Q: The target is a SUF system NifU family Fe-S cluster assembly protein from Alkaliphilus: MDLNQLYSQVILEHYENSTHRREMEGDHICERGYSPLCGDDITLQVKFNKNIIEDVAFKGKGCAISQASTSMLIDLIKGKNVEEVLKLIDEFLKMIKKEDGDYEILEDAQILQGVSDFPARIKCAVLAWHTLKNIIVKQYEMSK

The starting minibinder is: MKISVKTLVKIFLRRIARLRERKLSEKQLRRLSRYGRAVEEVRRRNRDTMDPREVELLAELAEAIREARAEIKAAAKQ

A model of the two together, with the target as the first chain:
């Protein structure tokens, strides 16, 4: 069964209508995710409250896949603790590598499963997930 | 892709609920129209290959889209 039109509409809705594309006010941490191969340039703005990711926003430019993936990521992880978020990021990266896992916990991001068949789009899909992982690792694991 | 129709319908219903919460009625209507056309195209192209549960799920999604559009149109007239 060919569901590609439905997948595309979810991606386009995230790309066109993300409420997370904004400038975050107040104190927060920024990190730039940049891919020279596809030209995606996404900056994540993250507000922590202890071990909770209280708020995330993004800005910059990128293809529909990278921006939709960023929007799906933020929907999934906002308000969760950093340990849970790291597990979700690992599960997403497993999905992209076609490794076994329980992908239902990824909510909308499951739609990006098909990206693993297109190597050039893999970089677009994972950019924000790697960027957020780097922020979390730097913020919490280095202090131990 | 290996996403079940059930899972995809759940994703769409979540997206529709978010659209109904926003005050940008013209953008919401355009997005819902695109959803509606995509659902009908999938139903048409896969009519011979869908099992009865998949047929029912996509019909429920199509109805949810129609209801959301009618609600936004009615609110816009007030």
């Amino acid at each position: 069964m060919d569901l590609n039109q439905l997948y595309s509409q979810v991606i386009l809705e995230h790309y066109e209508n993300s409420t997370h594309r904004r400038e975050m006010e107040g104190d927060h941490i920024c990190e730039r995710g940049y891919s020279p191969l596809c030209g995606d340039d996404i900056t994540l703005q993250v507000k922590f409250n202890k071990n909770i990711i209280e708020d995330v926003a993004f800005k910059g430019k990128g293809c529909a896949i990278s921006q939709a993936s960023t929007s799906m990521l933020i929907d999934l992880i906002k308000g969760k603790n950093v340990e849970e978020v790291l597990k979700l990021i690992d599960e997403f990266l497993k999905m992209i590598k076609k490794e076994d896992g329980d992908y239902e916990i990824l909510e909308d991001a499951q739609i990006l499963q098909g990206v693993s068949d297109f190597p050039a789009r893999i970089k677009c899909a994972v950019l924000a997930w790697h960027t957020l992982k780097n922020i979390i690792v730097k913020q919490y694991e280095m202090s131990k | 892709m290996k996403i079940s129709v059930k899972t995809l319908v759940k994703i769409f219903l979540r997206r529709i609920a978010r659209l109904r919460e926003r005050k940008l009625s013209e953008k919401q209507l355009r997005r819902l129209s695109r959803y509606g056309r995509a659902v009908e195209e999938v139903r048409r192209r896969n009519r011979d290959t869908m099992d009865p549960r998949e047929v029912e799920l996509l019909a429920e999604l199509a109805e949810a889209i129609r209801e959301a559009r009618a609600e936004i149109k009615a609110a816009a007239k007030q």

Where do they meet?

A: The binder's first two helices lie across a mostly helical site. Binder Ile3, Leu8, Ile11 and Phe12 cover a hydrophobic patch formed by target Leu3, Leu6, Tyr7, Val10 and Ile111, while binder arginines pair with target Glu13, Glu16, Asp75 and Asp108. All structures and outcomes here are computed, with nothing measured in a lab.

Q: Each variant edits the parent sequence, the best binder so far. What's the predicted effect of glutamine in place of Ile3, asparagine in place of Lys10 and histidine in place of Ile11?

A: Strongly negative. The pose shifts, Gln3 leaves target Tyr7, Gln110 and Ile111, and Asn10 loses the salt bridge to target Glu104. His11 hydrogen-bonds to target Asp108 but gives up Ile111. Polar side chains probably suit this patch poorly.

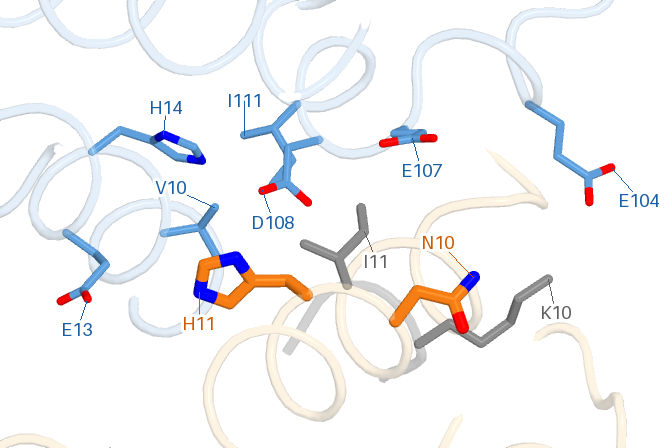
Histidine at 11 and asparagine at 10 near target Val10, Glu104 and Asp108, with old side chains gray, new ones orange and target residues blue. In every panel, a dashed line is a polar contact in that particular model; the description keeps to bonds found in a majority of the models.

Q: How is predicted binding affected by serine in place of Met1?

A: Positively, so this becomes the parent sequence. Methionine lay against target Tyr7 and Gly114, whereas serine only grazes Gln113, Gly114 and Asp117. Binder Arg31 also rearranges, but the contacts don't clearly explain the gain.

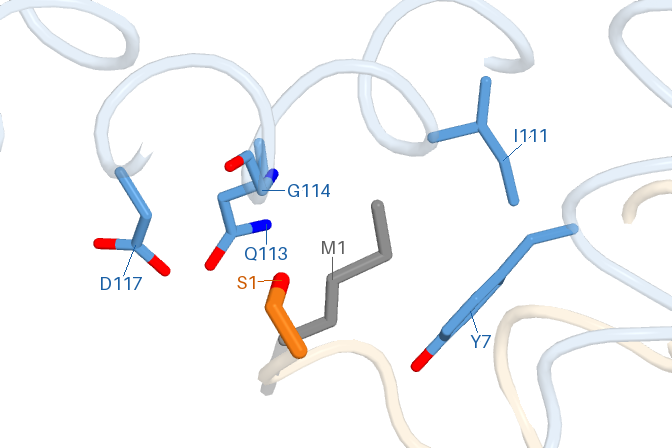
Serine at 1 near target Tyr7, Gln113 and Gly114.

Q: Would tyrosine in place of Arg45 and lysine in place of Glu54 leave predicted binding unaffected?

A: No, it would drop. Tyr45 loses arginine's salt bridge to target Asp2, and Lys54 keeps little of glutamate's contact with target Met1. Either loss could matter.

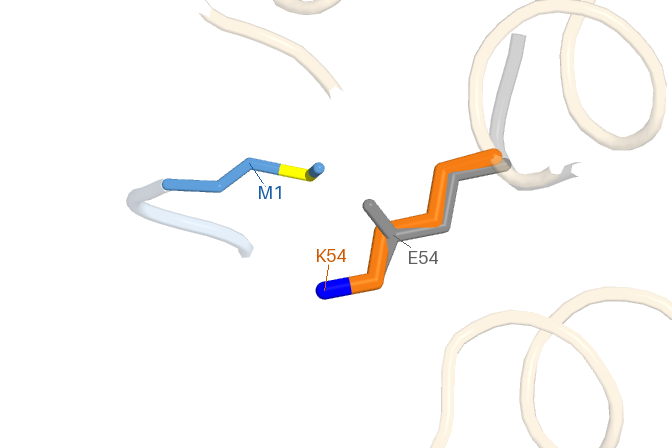
Lysine at 54 near target Met1.

Q: Is the target predicted to be held more firmly with asparagine in place of both Arg18 and Arg45?

A: No, less firmly. The arginines paired with target Asp75 and Asp2, respectively. Asparagine, shorter and uncharged, makes no lasting contact at either position, suggesting that reach and charge help.

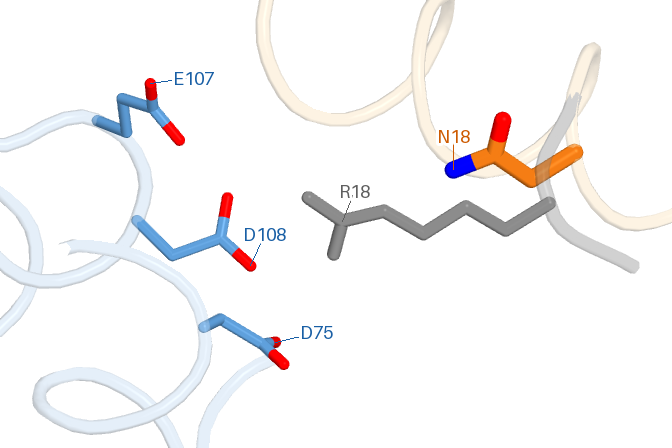
Asparagine at 18 near target Asp75, Glu107 and Asp108.

Q: Should binding be better or worse with serine in place of Val39, methionine in place of Glu41 and arginine in place of Glu54?

A: Much worse, the model predicts. These positions keep their respective target neighbours, Leu6, Gln5 and Met1, so their contacts don't explain it. Elsewhere, binder Ile3 loses target Tyr7 and binder Ile11 loses target Val10.

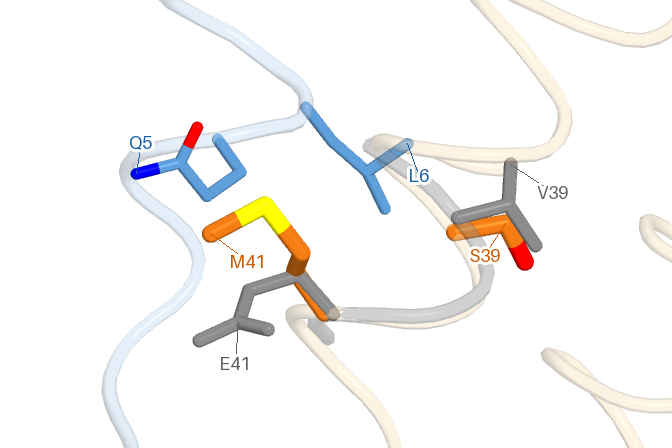
Methionine at 41 and serine at 39 near target Gln5 and Leu6.

Q: How does serine in place of Thr7 stack up against the parent sequence?

A: Roughly level in predicted binding, and it isn't kept. Threonine only brushed target Gln110, while serine hydrogen-bonds to target Glu104. An exposed hydrogen bond competes with water, so it may add little.

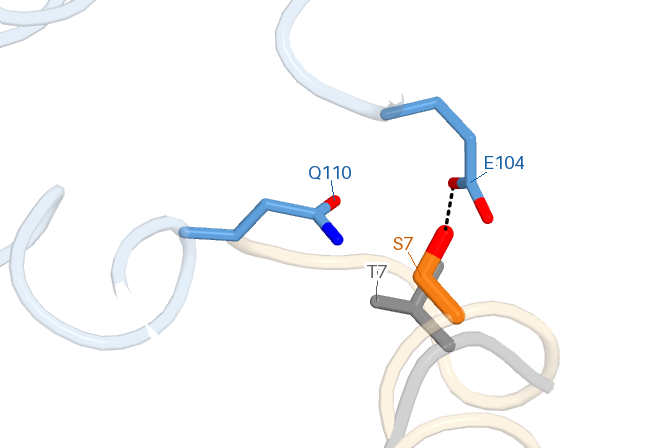
Serine at 7 near target Glu104 and Gln110.

Q: What's the expected effect of leucine in place of Asn46, glutamate in place of Thr49 and methionine in place of Leu58?

A: Positive, and all three carry forward. Leu46 gives up a hydrogen bond to target Asp2's backbone but stays against target Met1, which Glu49 now grazes. Met58 settles onto target Leu6, which leucine scarcely reached. Better hydrophobic packing may be responsible, though no edit is isolated.

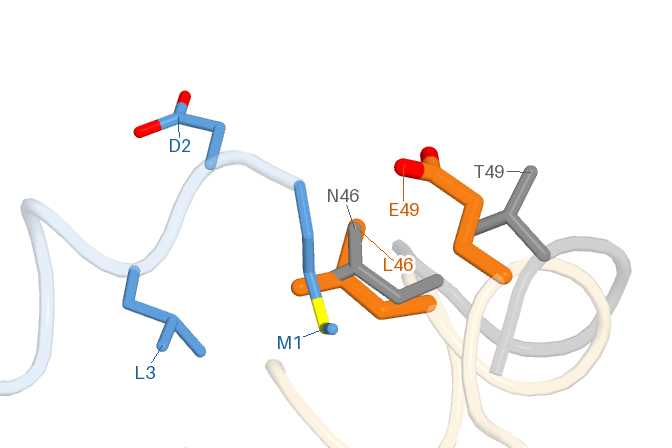
Leucine at 46 and glutamate at 49 near target Met1, Asp2 and Leu3.

Q: How does modelled binding respond to serine in place of Gln28 and phenylalanine in place of Tyr35?

A: Positively, and both join the parent sequence. Position 28 has no lasting target contact either way. Phe35 keeps the ring against target Gln9 and Glu13 without tyrosine's hydrogen bond to Glu13. That bond seems dispensable, but the source of the gain is unclear.

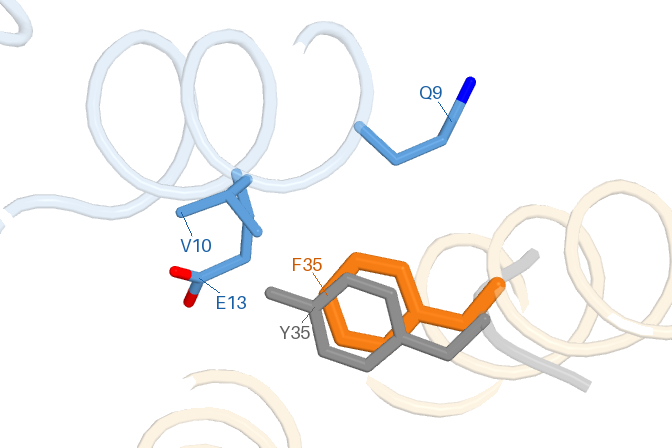
Phenylalanine at 35 near target Gln9, Val10 and Glu13.

Q: Is predicted binding unchanged by lysine in place of Leu8 and aspartate in place of both Ala38 and Glu54?

A: No, it falls sharply. Lys8 keeps target Leu3 and Tyr7 but loses Leu6. Asp38 moves from target Gln5 and Gln9 onto Leu6, and Asp54 rests against target Met1. Bringing charges into a hydrophobic patch is probably costly.

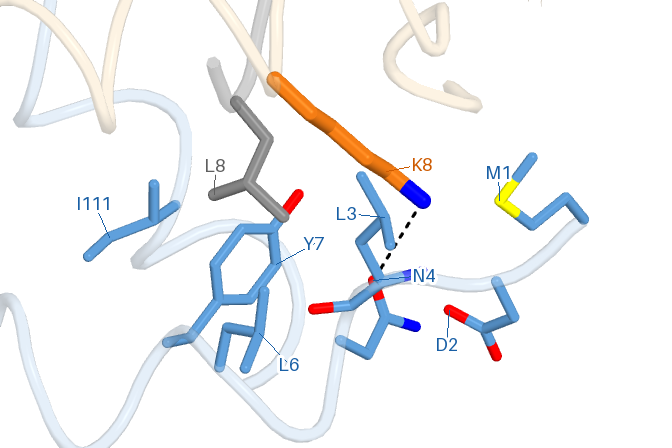
Lysine at 8 near target Leu3, Leu6 and Tyr7.

Q: Do histidine in place of Arg22, glutamate in place of Arg31 and serine in place of Glu49 give a firmer predicted hold?

A: No, a weaker one. His22 keeps target Thr19 but loses a hydrogen bond to Asn17's backbone. Glu31 hydrogen-bonds to target Asn17, yet puts a negative charge beside target Glu16, formerly arginine's partner. Ser49 still touches target Met1. Repulsion is one plausible cause.

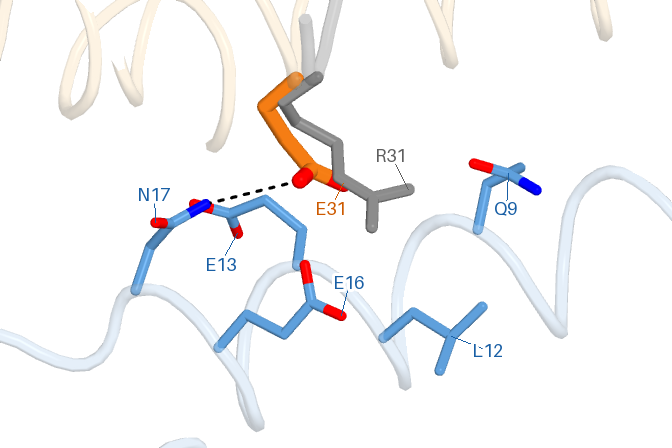
Glutamate at 31 near target Glu13, Glu16 and Asn17.

Q: Would binding be better or worse with phenylalanine in place of Arg31?

A: Far worse, by prediction. The ring lies against target Gln9 and Glu13, but loses arginine's hydrogen bond to Gln9, packing on Leu12 and salt bridge to Glu16. Bulk alone apparently can't satisfy this acidic surface.

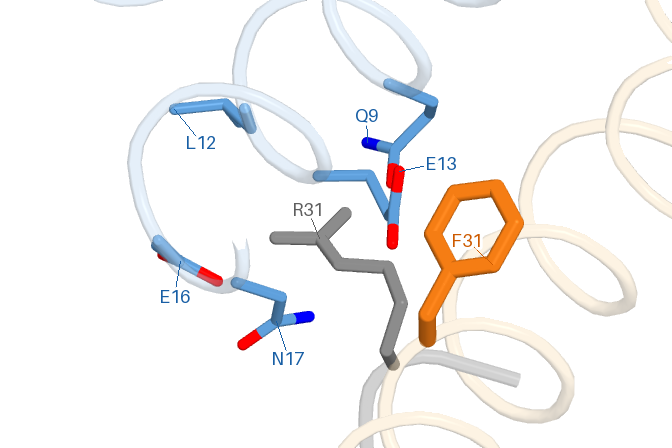
Phenylalanine at 31 near target Gln9, Glu13 and Glu16.

Q: How does the variant with leucine in place of Ile3 and methionine in place of Arg34 compare?

A: About level in modelled binding, so the parent sequence stays. Leu3 keeps isoleucine's target partners and adds a backbone hydrogen bond to Tyr7. Met34 loses the salt bridge to target Glu16, but binder Arg30 forms one, perhaps compensating.

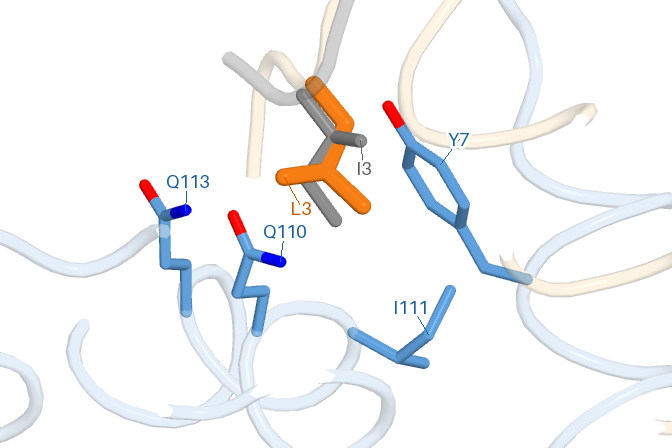
Leucine at 3 near target Tyr7, Gln110 and Ile111.

Q: What's the computed effect of lysine in place of Arg31 and tyrosine in place of Phe35?

A: Strongly negative. Tyr35 regains its hydrogen bond to target Glu13, while Lys31 touches only Glu13, losing Gln9, Leu12 and Glu16. Arginine's broad hydrogen-bonding tip may matter beyond its charge, though tyrosine could share the blame.

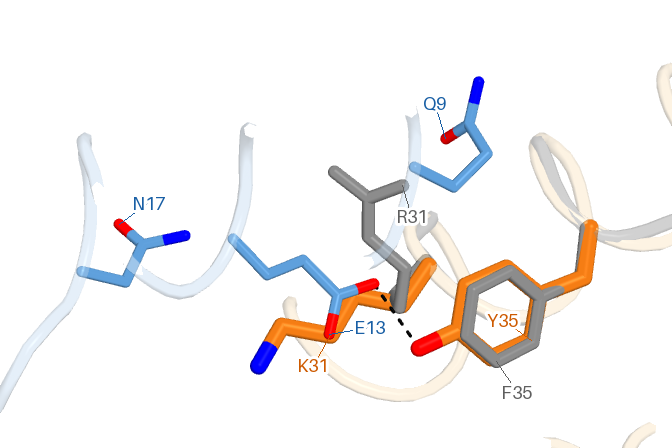
Lysine at 31 and tyrosine at 35 near target Gln9, Glu13 and Asn17, with the old binder laid onto the new pose.

Q: How is predicted binding affected by phenylalanine in place of Ile3 and alanine in place of both Phe35 and Leu46?

A: Very negatively. Phe3 keeps isoleucine's contacts and adds target Gln113. Ala35 loses target Glu13, and Ala46 still touches target Met1, with a smaller side chain. Binder Arg15 also loses its salt bridge to Glu13. Lost packing is plausible, but Phe3 can't be excluded.

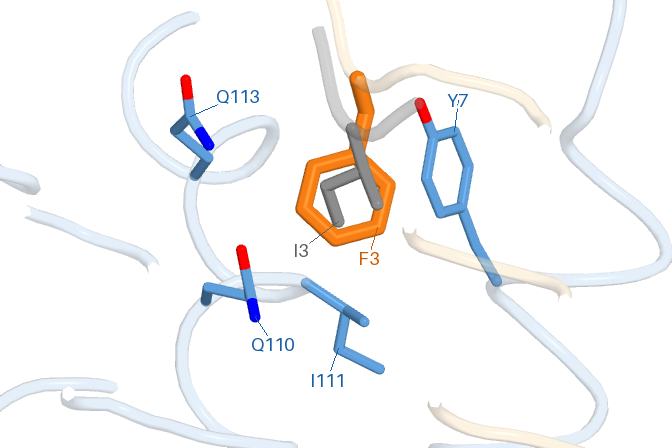
Phenylalanine at 3 near target Tyr7, Ile111 and Gln113.

Q: Would leucine in place of Ile3, alone, leave predicted binding unaffected?

A: Yes, essentially, and it isn't adopted. Leucine covers target Tyr7, Gln110 and Ile111 as isoleucine does, and the added backbone hydrogen bond brings no evident benefit. This implies that the earlier methionine at 34 cost little.

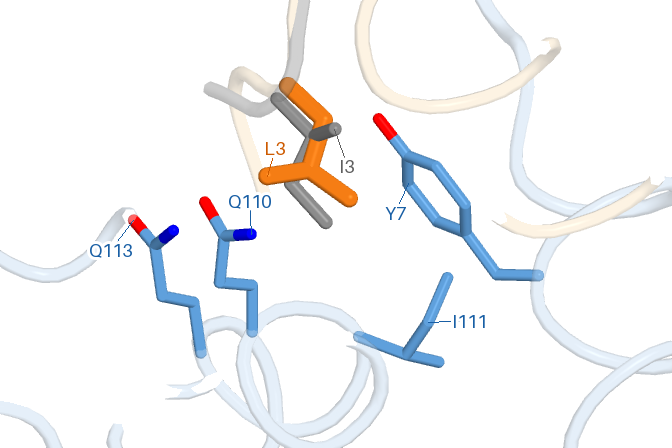
Leucine at 3 beside target Tyr7, Gln110 and Ile111.

Q: Is the target expected to be bound more firmly with valine in place of Ile3 and leucine in place of Phe12?

A: No, about as firmly, so the parent sequence stands. Val3 keeps target Tyr7 and Gln110 but loses Ile111. Leu12 keeps target Leu6 and Val10 but loses Gln9. Slightly smaller hydrophobic side chains seem sufficient here.

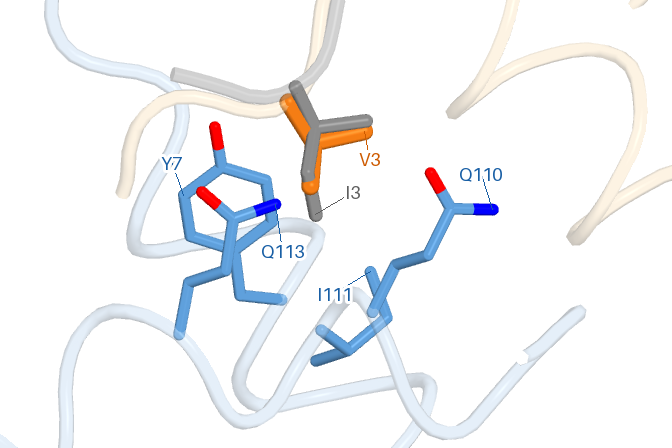
Valine at 3 near target Tyr7, Gln110 and Ile111.

Q: Should binding be better or worse with phenylalanine in place of Lys2, valine in place of Ile11 and glutamine in place of Met58?

A: Much worse in the prediction, which finds no reliable pose. In the parent sequence, Lys2 grazes target Gln113, Ile11 sits against target Val10, Asp108 and Ile111, and Met58 covers target Leu6. Weakened packing could be responsible, but there are no trustworthy new contacts to check.

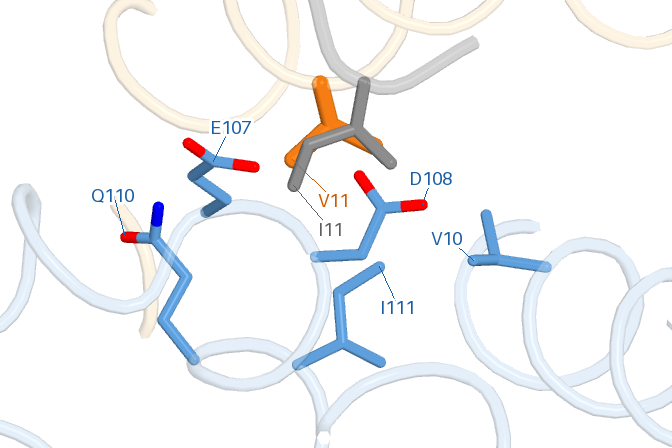
Valine at 11 near target Val10, Asp108 and Ile111.

Q: Which design comes out best overall?

A: The one carrying Ser1, Ser28, Phe35, Leu46, Glu49 and Met58, which has a confidently modelled interface and is predicted to bind far better than the start: SKISVKTLVKIFLRRIARLRERKLSEKSLRRLSRFGRAVEEVRRRLRDEMDPREVELMAELAEAIREARAEIKAAAKQ

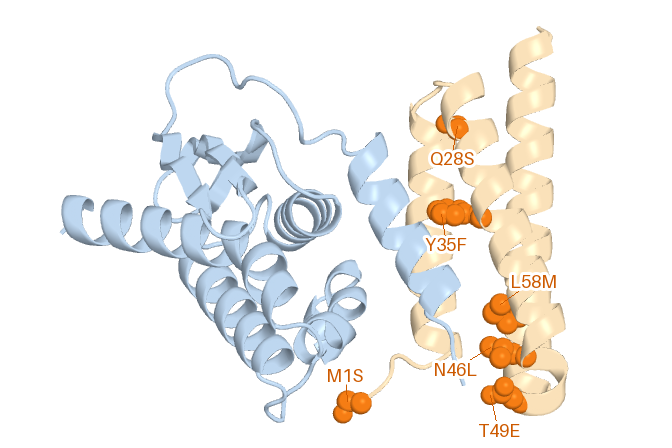
The whole final complex, target pale blue and binder pale orange, with side chains that differ from the start as orange spheres.

Q: What does this target want from a binder?

A: The predictions favor hydrophobic side chains at binder positions 3, 8, 11, 12 and 58, covering target Leu3, Leu6, Tyr7, Val10 and Ile111. Position 3 accepts isoleucine, leucine or valine, and 12 phenylalanine or leucine. The best design also sets Phe35 against target Gln9 and Glu13, and Leu46 against target Met1.

Around that patch, they favor arginines facing the target's acidic residues, most clearly binder Arg31 at Glu16. Binder Arg14 and Arg15 pair with target Asp108, Arg15 also with Glu13 and Asp75, Arg18 with Asp75 and Arg45 with Asp2, although those roles aren't tested singly. Binder Arg34 appears replaceable.

They disfavor replacing Arg31 and, judging from combined edits, putting polar or charged side chains into the hydrophobic patch, placing a negative charge near target Glu16, or trimming binder positions 35 and 46 to alanine.